# Fitting an antibody around a fungal tryptophan

A tryptophan sits in a loop of the target, 9097_t:CDS:1 from the fungal family Gigasporaceae, and the starting antibody Fv gathered much of its heavy chain around that broad ring. All structures and binding outcomes here came from computational prediction, and none was measured.

The target, possibly one domain of a larger protein: MTDPTLYSDKFITVTSKNLIIKNYYFPFAGSLTIPLTEIDSVDNAEDLNLWMLSMKEWGMGLSNIWFALDFTRSFLPKDKIGIVTVKNGWIRKGFSVKDVAGIDTLKSAWRDNADNQ

The starting Fv: VH: QVQLQQSGPGLVKPSQTLSLTCGISGDSVSSSGYIWNWLRQSPSRGLEWLGRTAYIGFWLNDYAVSMKSRITINPDTSRNQFSLQLNSVTPEDTAVYYCARTDFDFLLGRMSGIDVWGRGTLVTVSS VL: QSVLTQPPSASGTPGQRVTISCSGSSSINGRYNVNWYQQVPGKPPKLLIYYNDKRASGVSDRFSGSKSGTSASLAISGLQSEDEADYYCEAMDRRDGAQVFGGGTKLTVL

Here is the predicted structure of the unmutated complex.
């Protein structure tokens, strides 16, 4: 019943039970909702040592990461670029945050979920 | 009912290119929700996944790291098939080769198990 | 390290329950999902279990899968002579999306 918002910006919303990645699907910019129980890993681009040339403003980058829309991503520091994988996931999910706290909140909410411990 | 029909030569000389084709009946190679794989099996190496192709609004391919320099998988929508090319083969590439299908949850980008297998093609690499 | 380890063999008598283990050297906190396949000699593998514990369509409820921590198990209850086959576990390596198979377990029904 209760699913309070823990973090929100123009790119993502993190609730106690879900990650919502805004502007994910091309071309109509539909959102992707991922239950936190389905998440296998949460990283940032620095953690994965990603090159900026491997990332896209919208769409498929290298290493099978589909990036939600952000026209400014190539200029962001790598710790403001999040990468999520789902259990048995082939297509990894890339997104930006306005504040690194967005990724930290996601990691904390993901760890607090019983299925992820 | 989906069936996979494999074809290709069973004998290849060292340093040449191994080429196999997998025809699909009962479904389309470009159907969303499916991933099309090549695998192989030998007594010394067991089951090995070689690579995959899928249509997700465009074609996406992945290859096993050990194979990336030598392998190509190509879909062919007009013939409803997908092919394997493995370059510069050696006797260590001798195996039974399988084409196979994986069910794919399109919304989450999540793979299930490999649920449909071709019958297999023994390919021997020998002079 | 994308290695899945299975015992090379297992055996049981008709009517018994047998389990086959699968452990991944790259598993952390039990986050990998494991699939199981049966291979009868001369035939391709057949999917039995996916996502650790889900039976594929048409698979007998004598087959069940489980996962605890970094280890997965396939259990076969009410063992029958036709269960004599090779059994493989498989998981996806999350680093590169590769499918990784175990070395296989040869099940003998005594």
């Amino acid at each position: 019943m209760t699913d309070p918002t823990l973090y929100s910006d123009k790119f993502i919303t993190v609730t106690s039970k879900n990650l919502i990645i805004k502007n994910y699907y091309f071309p109509f910019a539909g959102s992707l909702t991922i239950p936190l129980t389905e998440i296998d890993s949460v990283d940032n681009a620095e953690d994965l040592n990603l090159w900026m040339l491997s990332m896209k403003e919208w769409g498929m980058g290298l290493s099978n990461i589909w990036f939600a829309l952000d026209f400014t991503r190539s200029f962001l520091p790598k710790d403001k670029i999040g990468i999520v994988t789902v259990k048995n996931g082939w297509i990894r999910k890339g997104f930006s945050v306005k504040d690194v706290a967005g990724i930290d909140t996601l990691k904390s909410a993901w760890r607090d979920n019983a299925d992820n411990q | 009912q989906v069936q996979l029909q494999q074809s290709g030569p069973g004998l290849v000389k060292p340093s040449q290119t191994l080429s196999l084709t997998c025809g699909i009946s009962g479904d389309s190679v470009s159907s969303s929700g499916y991933i099309w794989n090549w695998l192989r099996q030998s007594p010394s190496r067991g089951l090995e996944w070689l690579g995959r192709t899928a249509y997700i609004g465009f074609w996406l391919n992945d290859y096993a790291v050990s194979m990336k320099s030598r392998i190509t998988i190509n879909p062919d929508t007009s013939r409803n098939q997908f092919s394997l090319q493995l370059n510069s083969v050696t006797p260590e590439d001798t195996a039974v080769y399988y084409c196979a299908r994986t069910d794919f949850d399109f919304l989450l980008g999540r793979m299930s198990g490999i649920d449909v297998w071709g019958r297999g093609t023994l390919v021997t690499v020998s002079s | 390290q994308s290695v899945l380890t299975q015992p090379p063999s297992a055996s049981g008598t008709p009517g018994q329950r047998v389990t086959i283990s699968c452990s991944g050297s790259s598993s952390i906190n039990g986050r990998y999902n494991v699939n199981w396949y049966q291979q009868v000699p001369g035939k391709p593998p057949k999917l039995l279990i996916y996502y650790n514990d889900k039976r594929a369509s048409g698979v007998s409820d004598r087959f069940s899968g489980s996962k605890s921590g970094t280890s997965a198990s396939l259990a076969i209850s009410g063992l029958q002579s036709e269960d004599e086959a090779d059994y493989y576990c498989e998981a996806m390596d999350r680093r590169d999306g590769a499918q990784v198979f175990g070395g296989g377990t040869k099940l003998t029904v005594l």

The tryptophan is W90. Binder residues carry H: for the heavy chain or L: for the light chain, while target residues have no prefix. Numbering runs sequentially along each chain and follows no antibody scheme. Each candidate was built on the best design so far, called the template, and compared with it.

## 1. H:M111L

Once H:M111L was introduced, the predicted interaction with the target was about as strong as before. In CDR-H3, H:M111 packed against W90 while its backbone hydrogen-bonded to the backbone of N88. Leucine did both as well, which suggested that a branched hydrophobic side chain could stand in for flexible methionine in this setting. The starting design remained the template.

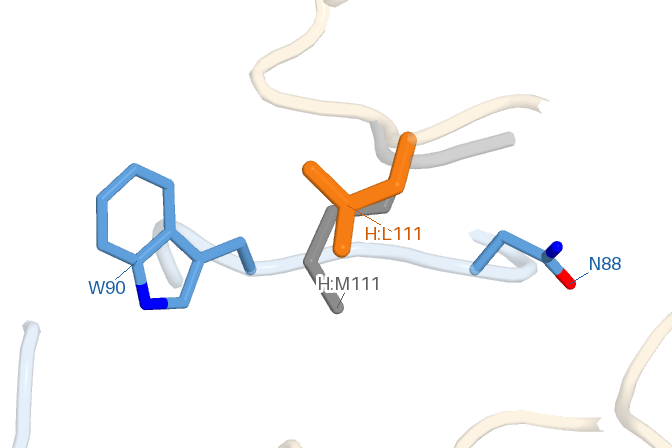
H:M111L beside N88 and W90, with the old side chain in gray, the new one in orange and target residues in blue. Each close-up shows one of several predicted models, with close polar atoms joined by dashes; the text goes by what most predictions agree on, which may be fewer bonds.

## 2. L:N33L

L:N33L probably improved binding, according to the prediction. The asparagine in CDR-L1 had both hydrogen-bonded to N88 and rested against it, and leucine kept only the packing. A hydrogen bond has to repay the cost of stripping water from its partners, so this one may have been worth less than a snug nonpolar contact. This candidate became the template.

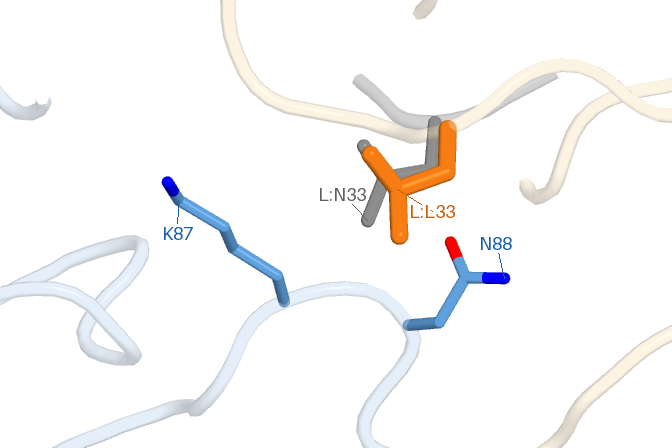
L:N33L with the target's K87 and N88.

## 3. H:I56L/H:M111N

Following H:I56L/H:M111N, the modelled complex was far less stable. H:I56 in CDR-H2 had only grazed M60 and I91, whereas H:M111 lay against W90. The candidate could not be placed reliably on the target, leaving no new contacts to read. Putting a polar amide beside the tryptophan was a plausible cause, but the two substitutions could not be separated. Neither was kept.

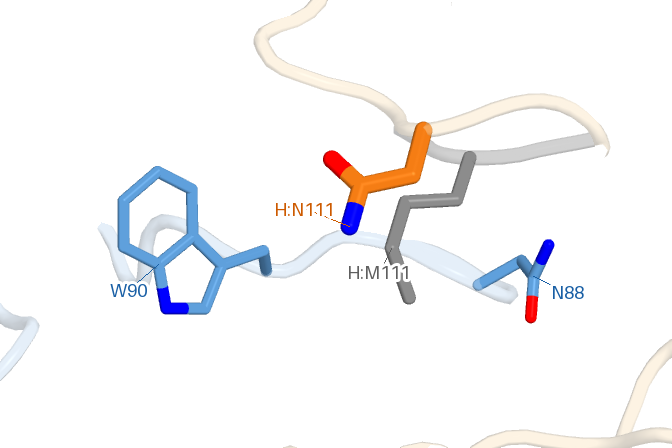
H:M111N shown with N88 and W90.

## 4. L:M92Y

The computed verdict was that L:M92Y left binding about unchanged. The methionine in CDR-L3 had touched N88 and G89, while tyrosine touched only N88. The ring apparently found room along this loop without offering any clear advantage, and the template kept its methionine.

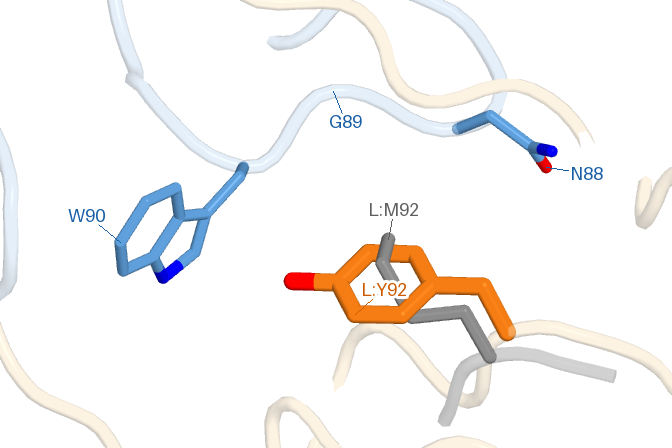
L:M92Y next to N88, G89 and W90.

## 5. H:F58R/H:L108A

Once H:F58R/H:L108A was in the sequence, predicted affinity was far lower. H:F58 in CDR-H2 had nestled against M60 and W66, a hydrophobic patch well suited to an aromatic ring. H:L108 in CDR-H3 had hydrogen-bonded to K93 through its backbone.

No dependable binding arrangement emerged for the pair. Arginine may have brought an unwelcome charge to the patch, alanine may have left the CDR-H3 loop poorly supported, or both. The template stayed as it was.

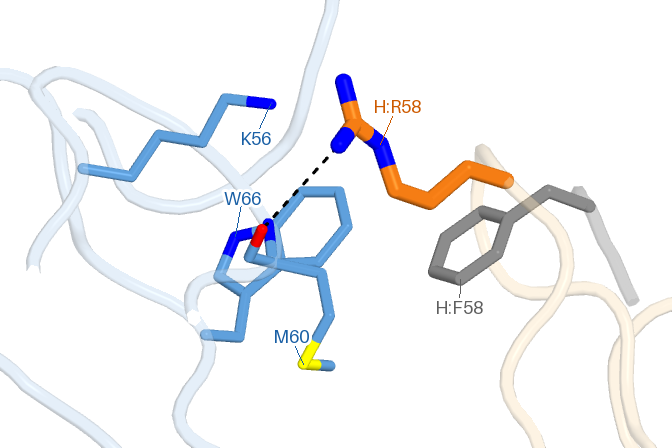
H:F58R with the target's K56, M60 and W66.

## 6. H:G109L

With H:G109L introduced, the predicted interaction weakened sharply. This CDR-H3 glycine had formed backbone-to-backbone hydrogen bonds with W90 and I91, an arrangement that brings the chains very close together. The leucine version had no trustworthy position on the target. Glycine takes little space and can adopt backbone angles that other residues resist, so leucine likely crowded the contact or distorted the loop. Glycine stayed.

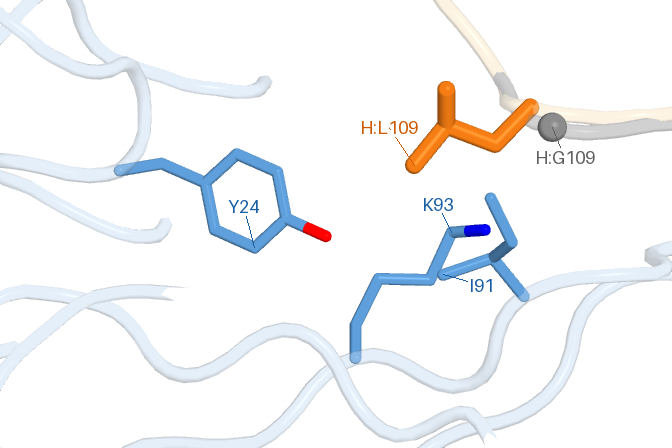
H:G109L alongside Y24, I91 and K93.

## 7. L:L33F

L:L33F probably impaired binding, going by the prediction. Leucine had packed on N88, while phenylalanine reached K87 as well and made a backbone hydrogen bond to N88. The added contacts did not explain the decline. One reading was that this spot favored a nonpolar side chain of moderate size, with asparagine too polar and phenylalanine too bulky. Leucine was retained.

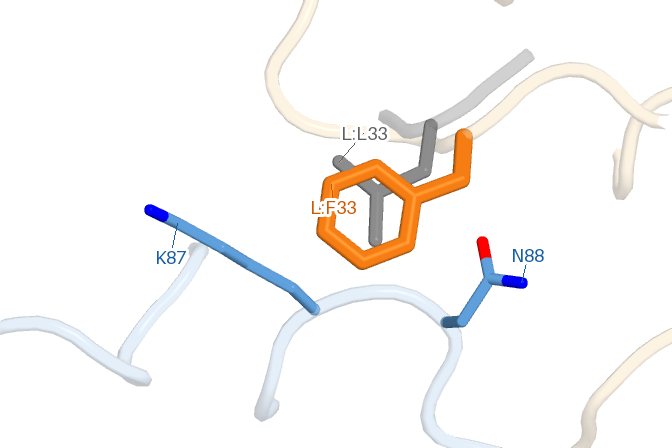
L:L33F beside K87 and N88.

## 8. H:M111I

Following H:M111I, the complex was predicted to be about equally stable. Isoleucine preserved the backbone hydrogen bonding to N88 and the packing on W90. Nearby, H:R110 picked up a contact with V86, and L:M92 lost its contact with G89. A second branched hydrophobic residue thus seemed tolerable here, but with no clear gain the template kept methionine.

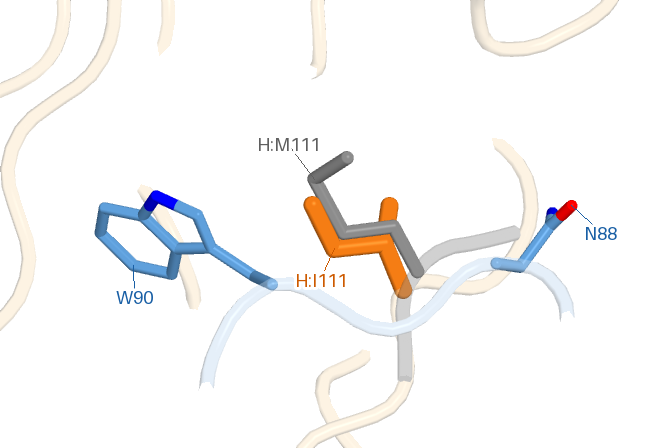
H:M111I with the target's N88 and W90.

## 9. H:R110K

The prediction was that H:R110K strengthened binding. The CDR-H3 arginine had formed a salt bridge with E38 while lying along K87 and N88. Lysine preserved all of that, and L:Y51 came back into contact with N88. Its slimmer tip may have supplied the charge for E38 while letting neighbors settle more comfortably, though the contacts changed too little to be sure. This candidate became the template.

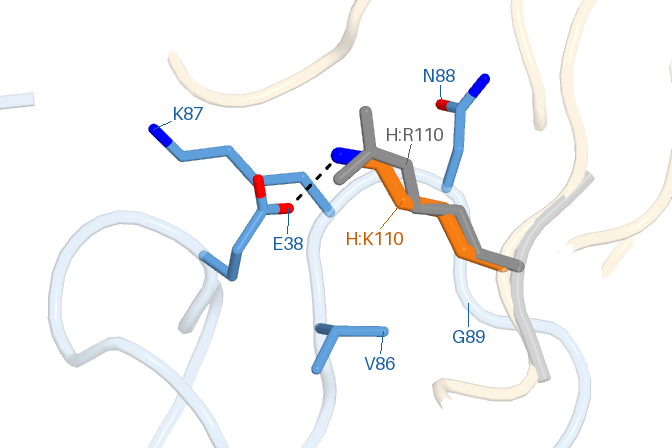
H:R110K among E38, V86, K87, N88 and G89.

## 10. L:M92Y/L:G97F

Once L:M92Y/L:G97F was in the sequence, computed affinity was higher. Both positions lie in CDR-L3. L:M92 had been touching N88, and tyrosine covered G89 too. L:G97 had made no lasting contact, whereas phenylalanine reached S63 and N64 on another target loop.

Elsewhere, framework residue H:D62 gained a hydrogen bond to N64 but stopped packing on W90, L:R31 formed a salt bridge with D40, and L:Y51 drew away from N88. Tyrosine alone had been neutral on an earlier template, which hinted that the phenylalanine helped by covering unused surface. However, L:G97F was never tried alone, and the rings may have worked together. Both were carried forward.

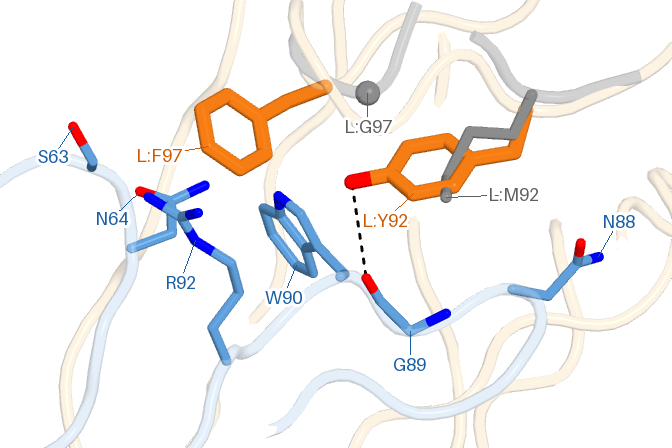
L:M92Y/L:G97F with S63, N64, N88, G89, W90 and R92.

## 11. H:M111L

When H:M111L was introduced into this newer template, the predicted interaction weakened. Leucine again kept the backbone bonding to N88 and the contact with W90, while H:D62 packed on W90 and L:R31 on D40. These contacts offered no obvious reason for the loss.

The same substitution had been neutral in candidate 1. Perhaps the changes accumulated around the target loop had made methionine's flexibility more useful. Methionine stayed in the template.

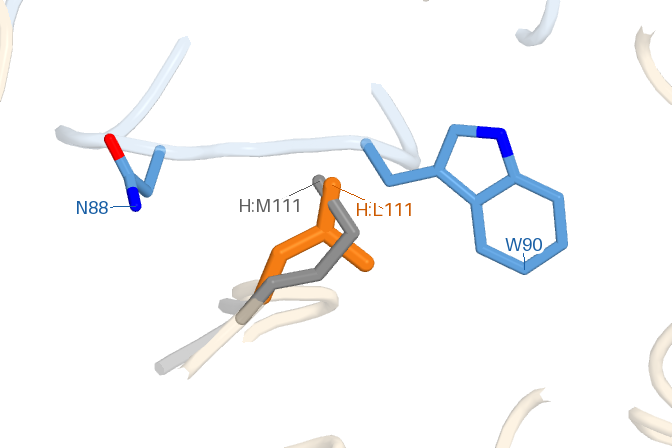
H:M111L next to the target's N88 and W90.

## 12. H:V29I

H:V29I probably made little difference to predicted binding. Neither valine nor isoleucine at this CDR-H1 position held a steady contact with the target, so the extra carbon presumably had nothing to add to the interface. The substitution was set aside.

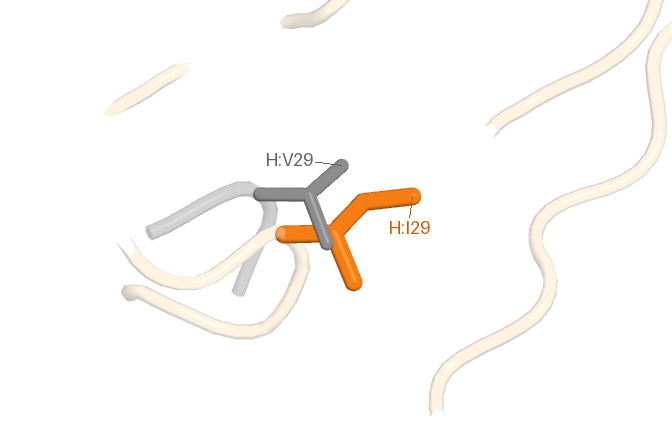
H:V29I, with no target residue near enough to be drawn.

## 13. H:I56L/H:L60R

Following H:I56L/H:L60R, the modelled complex was much less stable. Both positions belong to CDR-H2. H:I56 had packed on I91, and its replacement shifted to W90. H:L60 had packed on W90, and arginine kept that contact while extending to N64.

Around them, H:D62 regained packing on W90 but lost its hydrogen bond to N64, H:F58 let go of W66, and L:F97 let go of S63. A long, charged side chain may have disturbed this mostly hydrophobic region. Yet H:I56L had also been present in the large decline of candidate 3, so it was a suspect too. Neither was adopted.

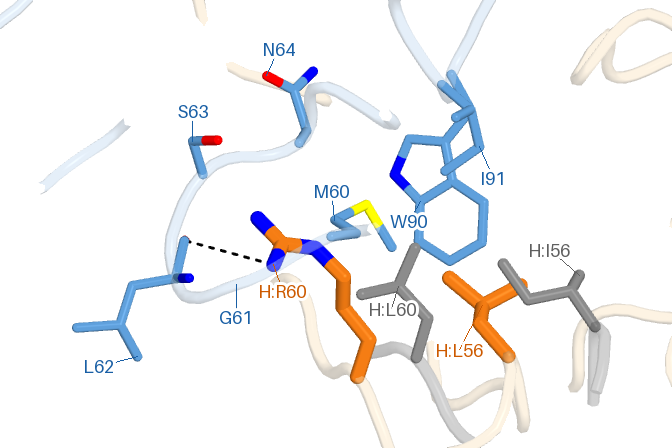
H:I56L/H:L60R with the target stretch from M60 to N64, plus W90 and I91.

## 14. L:R94N/L:F97Y

The computed expectation was that L:R94N/L:F97Y weakened binding. In CDR-L3, L:R94 had formed a salt bridge with D40, while the shorter, neutral asparagine merely brushed D40 and T85. Tyrosine kept the phenylalanine's packing on S63 and N64 and added hydrogen bonds to R92 and the backbone of S63. L:R31 also gained packing on D40, as did L:Y92 on W90.

Losing the salt bridge may have outweighed these additions, although the new hydroxyl could have carried a cost of its own. The template was unchanged.

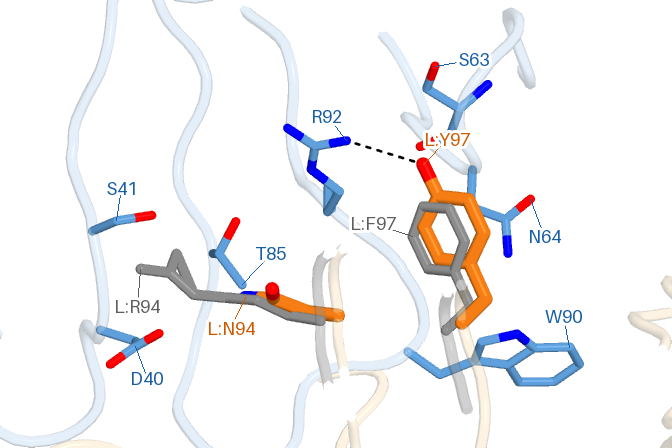
L:R94N/L:F97Y with D40, S41, S63, N64, T85, W90 and R92.

## 15. H:A54R

Once H:A54R was in the sequence, predicted affinity was far lower. The small CDR-H2 alanine had sat directly against W90, and with arginine the Fv found no convincing placement on the target. Arginine can stack favorably on tryptophan when it has space, but here it probably intruded on the room the ring needed. Alanine was kept.

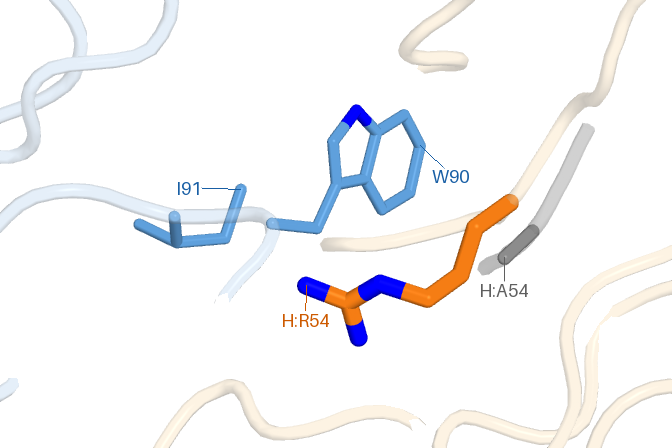
H:A54R beside W90 and I91.

## 16. H:S31N/L:Y32S

Once H:S31N/L:Y32S was introduced, the predicted interaction strengthened. These positions, in CDR-H1 and CDR-L1 respectively, had no persistent target contact before or after. The one difference was that L:R31, next door to the new serine, gained packing on D40. An indirect effect on loop shape was possible, but the contacts did not establish a cause or single out either substitution. Both entered the template.

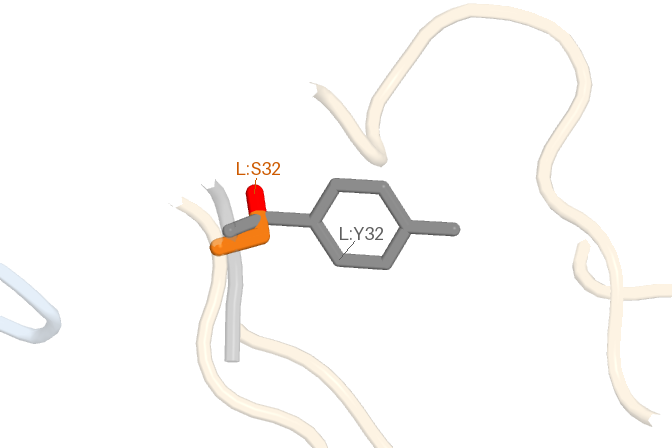
L:Y32S, with no target residue close enough to appear.

## What the target wants from a binder

Candidate 16 was the best design overall, with far better predicted binding than the start and a confidently modelled interface. It carried H:S31N/H:R110K/L:Y32S/L:N33L/L:M92Y/L:G97F.

The final Fv: VH: QVQLQQSGPGLVKPSQTLSLTCGISGDSVSNSGYIWNWLRQSPSRGLEWLGRTAYIGFWLNDYAVSMKSRITINPDTSRNQFSLQLNSVTPEDTAVYYCARTDFDFLLGKMSGIDVWGRGTLVTVSS VL: QSVLTQPPSASGTPGQRVTISCSGSSSINGRSLVNWYQQVPGKPPKLLIYYNDKRASGVSDRFSGSKSGTSASLAISGLQSEDEADYYCEAYDRRDFAQVFGGGTKLTVL

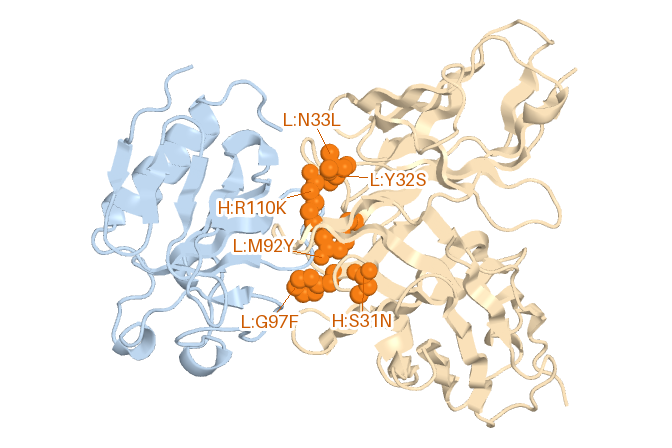
The whole final complex, with the target in pale blue, the binder in pale orange and side chains that differ from the start as orange spheres.

The predictions favored a close-fitting, largely hydrophobic cradle for W90, lined by H:I35, H:R52, H:A54, H:L60, H:F104 and H:M111, with a hydrogen bond from H:D62. Small residues suited H:54 and H:109, the latter a glycine whose backbone paired with the target's. Methionine was the safest choice at H:111.

Around that center, the favored design put leucine at L:33 against K87 and N88, and aromatic rings at H:58 for M60 and W66, at L:92 for N88 and G89, and at L:97 for S63, N64 and W90. Positive charges met the acidic residues, with lysine at H:110 for E38 and arginine at L:94 for D40.

The clearest things to avoid were arginine at H:54, leucine at H:109 and phenylalanine at L:33. Paired substitutions also cautioned, less directly, against arginine at H:58 or H:60, leucine at H:56, alanine at H:108, asparagine at H:111 and loss of the charge at L:94. Across these predictions, extra contacts were no guarantee of better binding, and suitable size and charge appeared to be the better guide.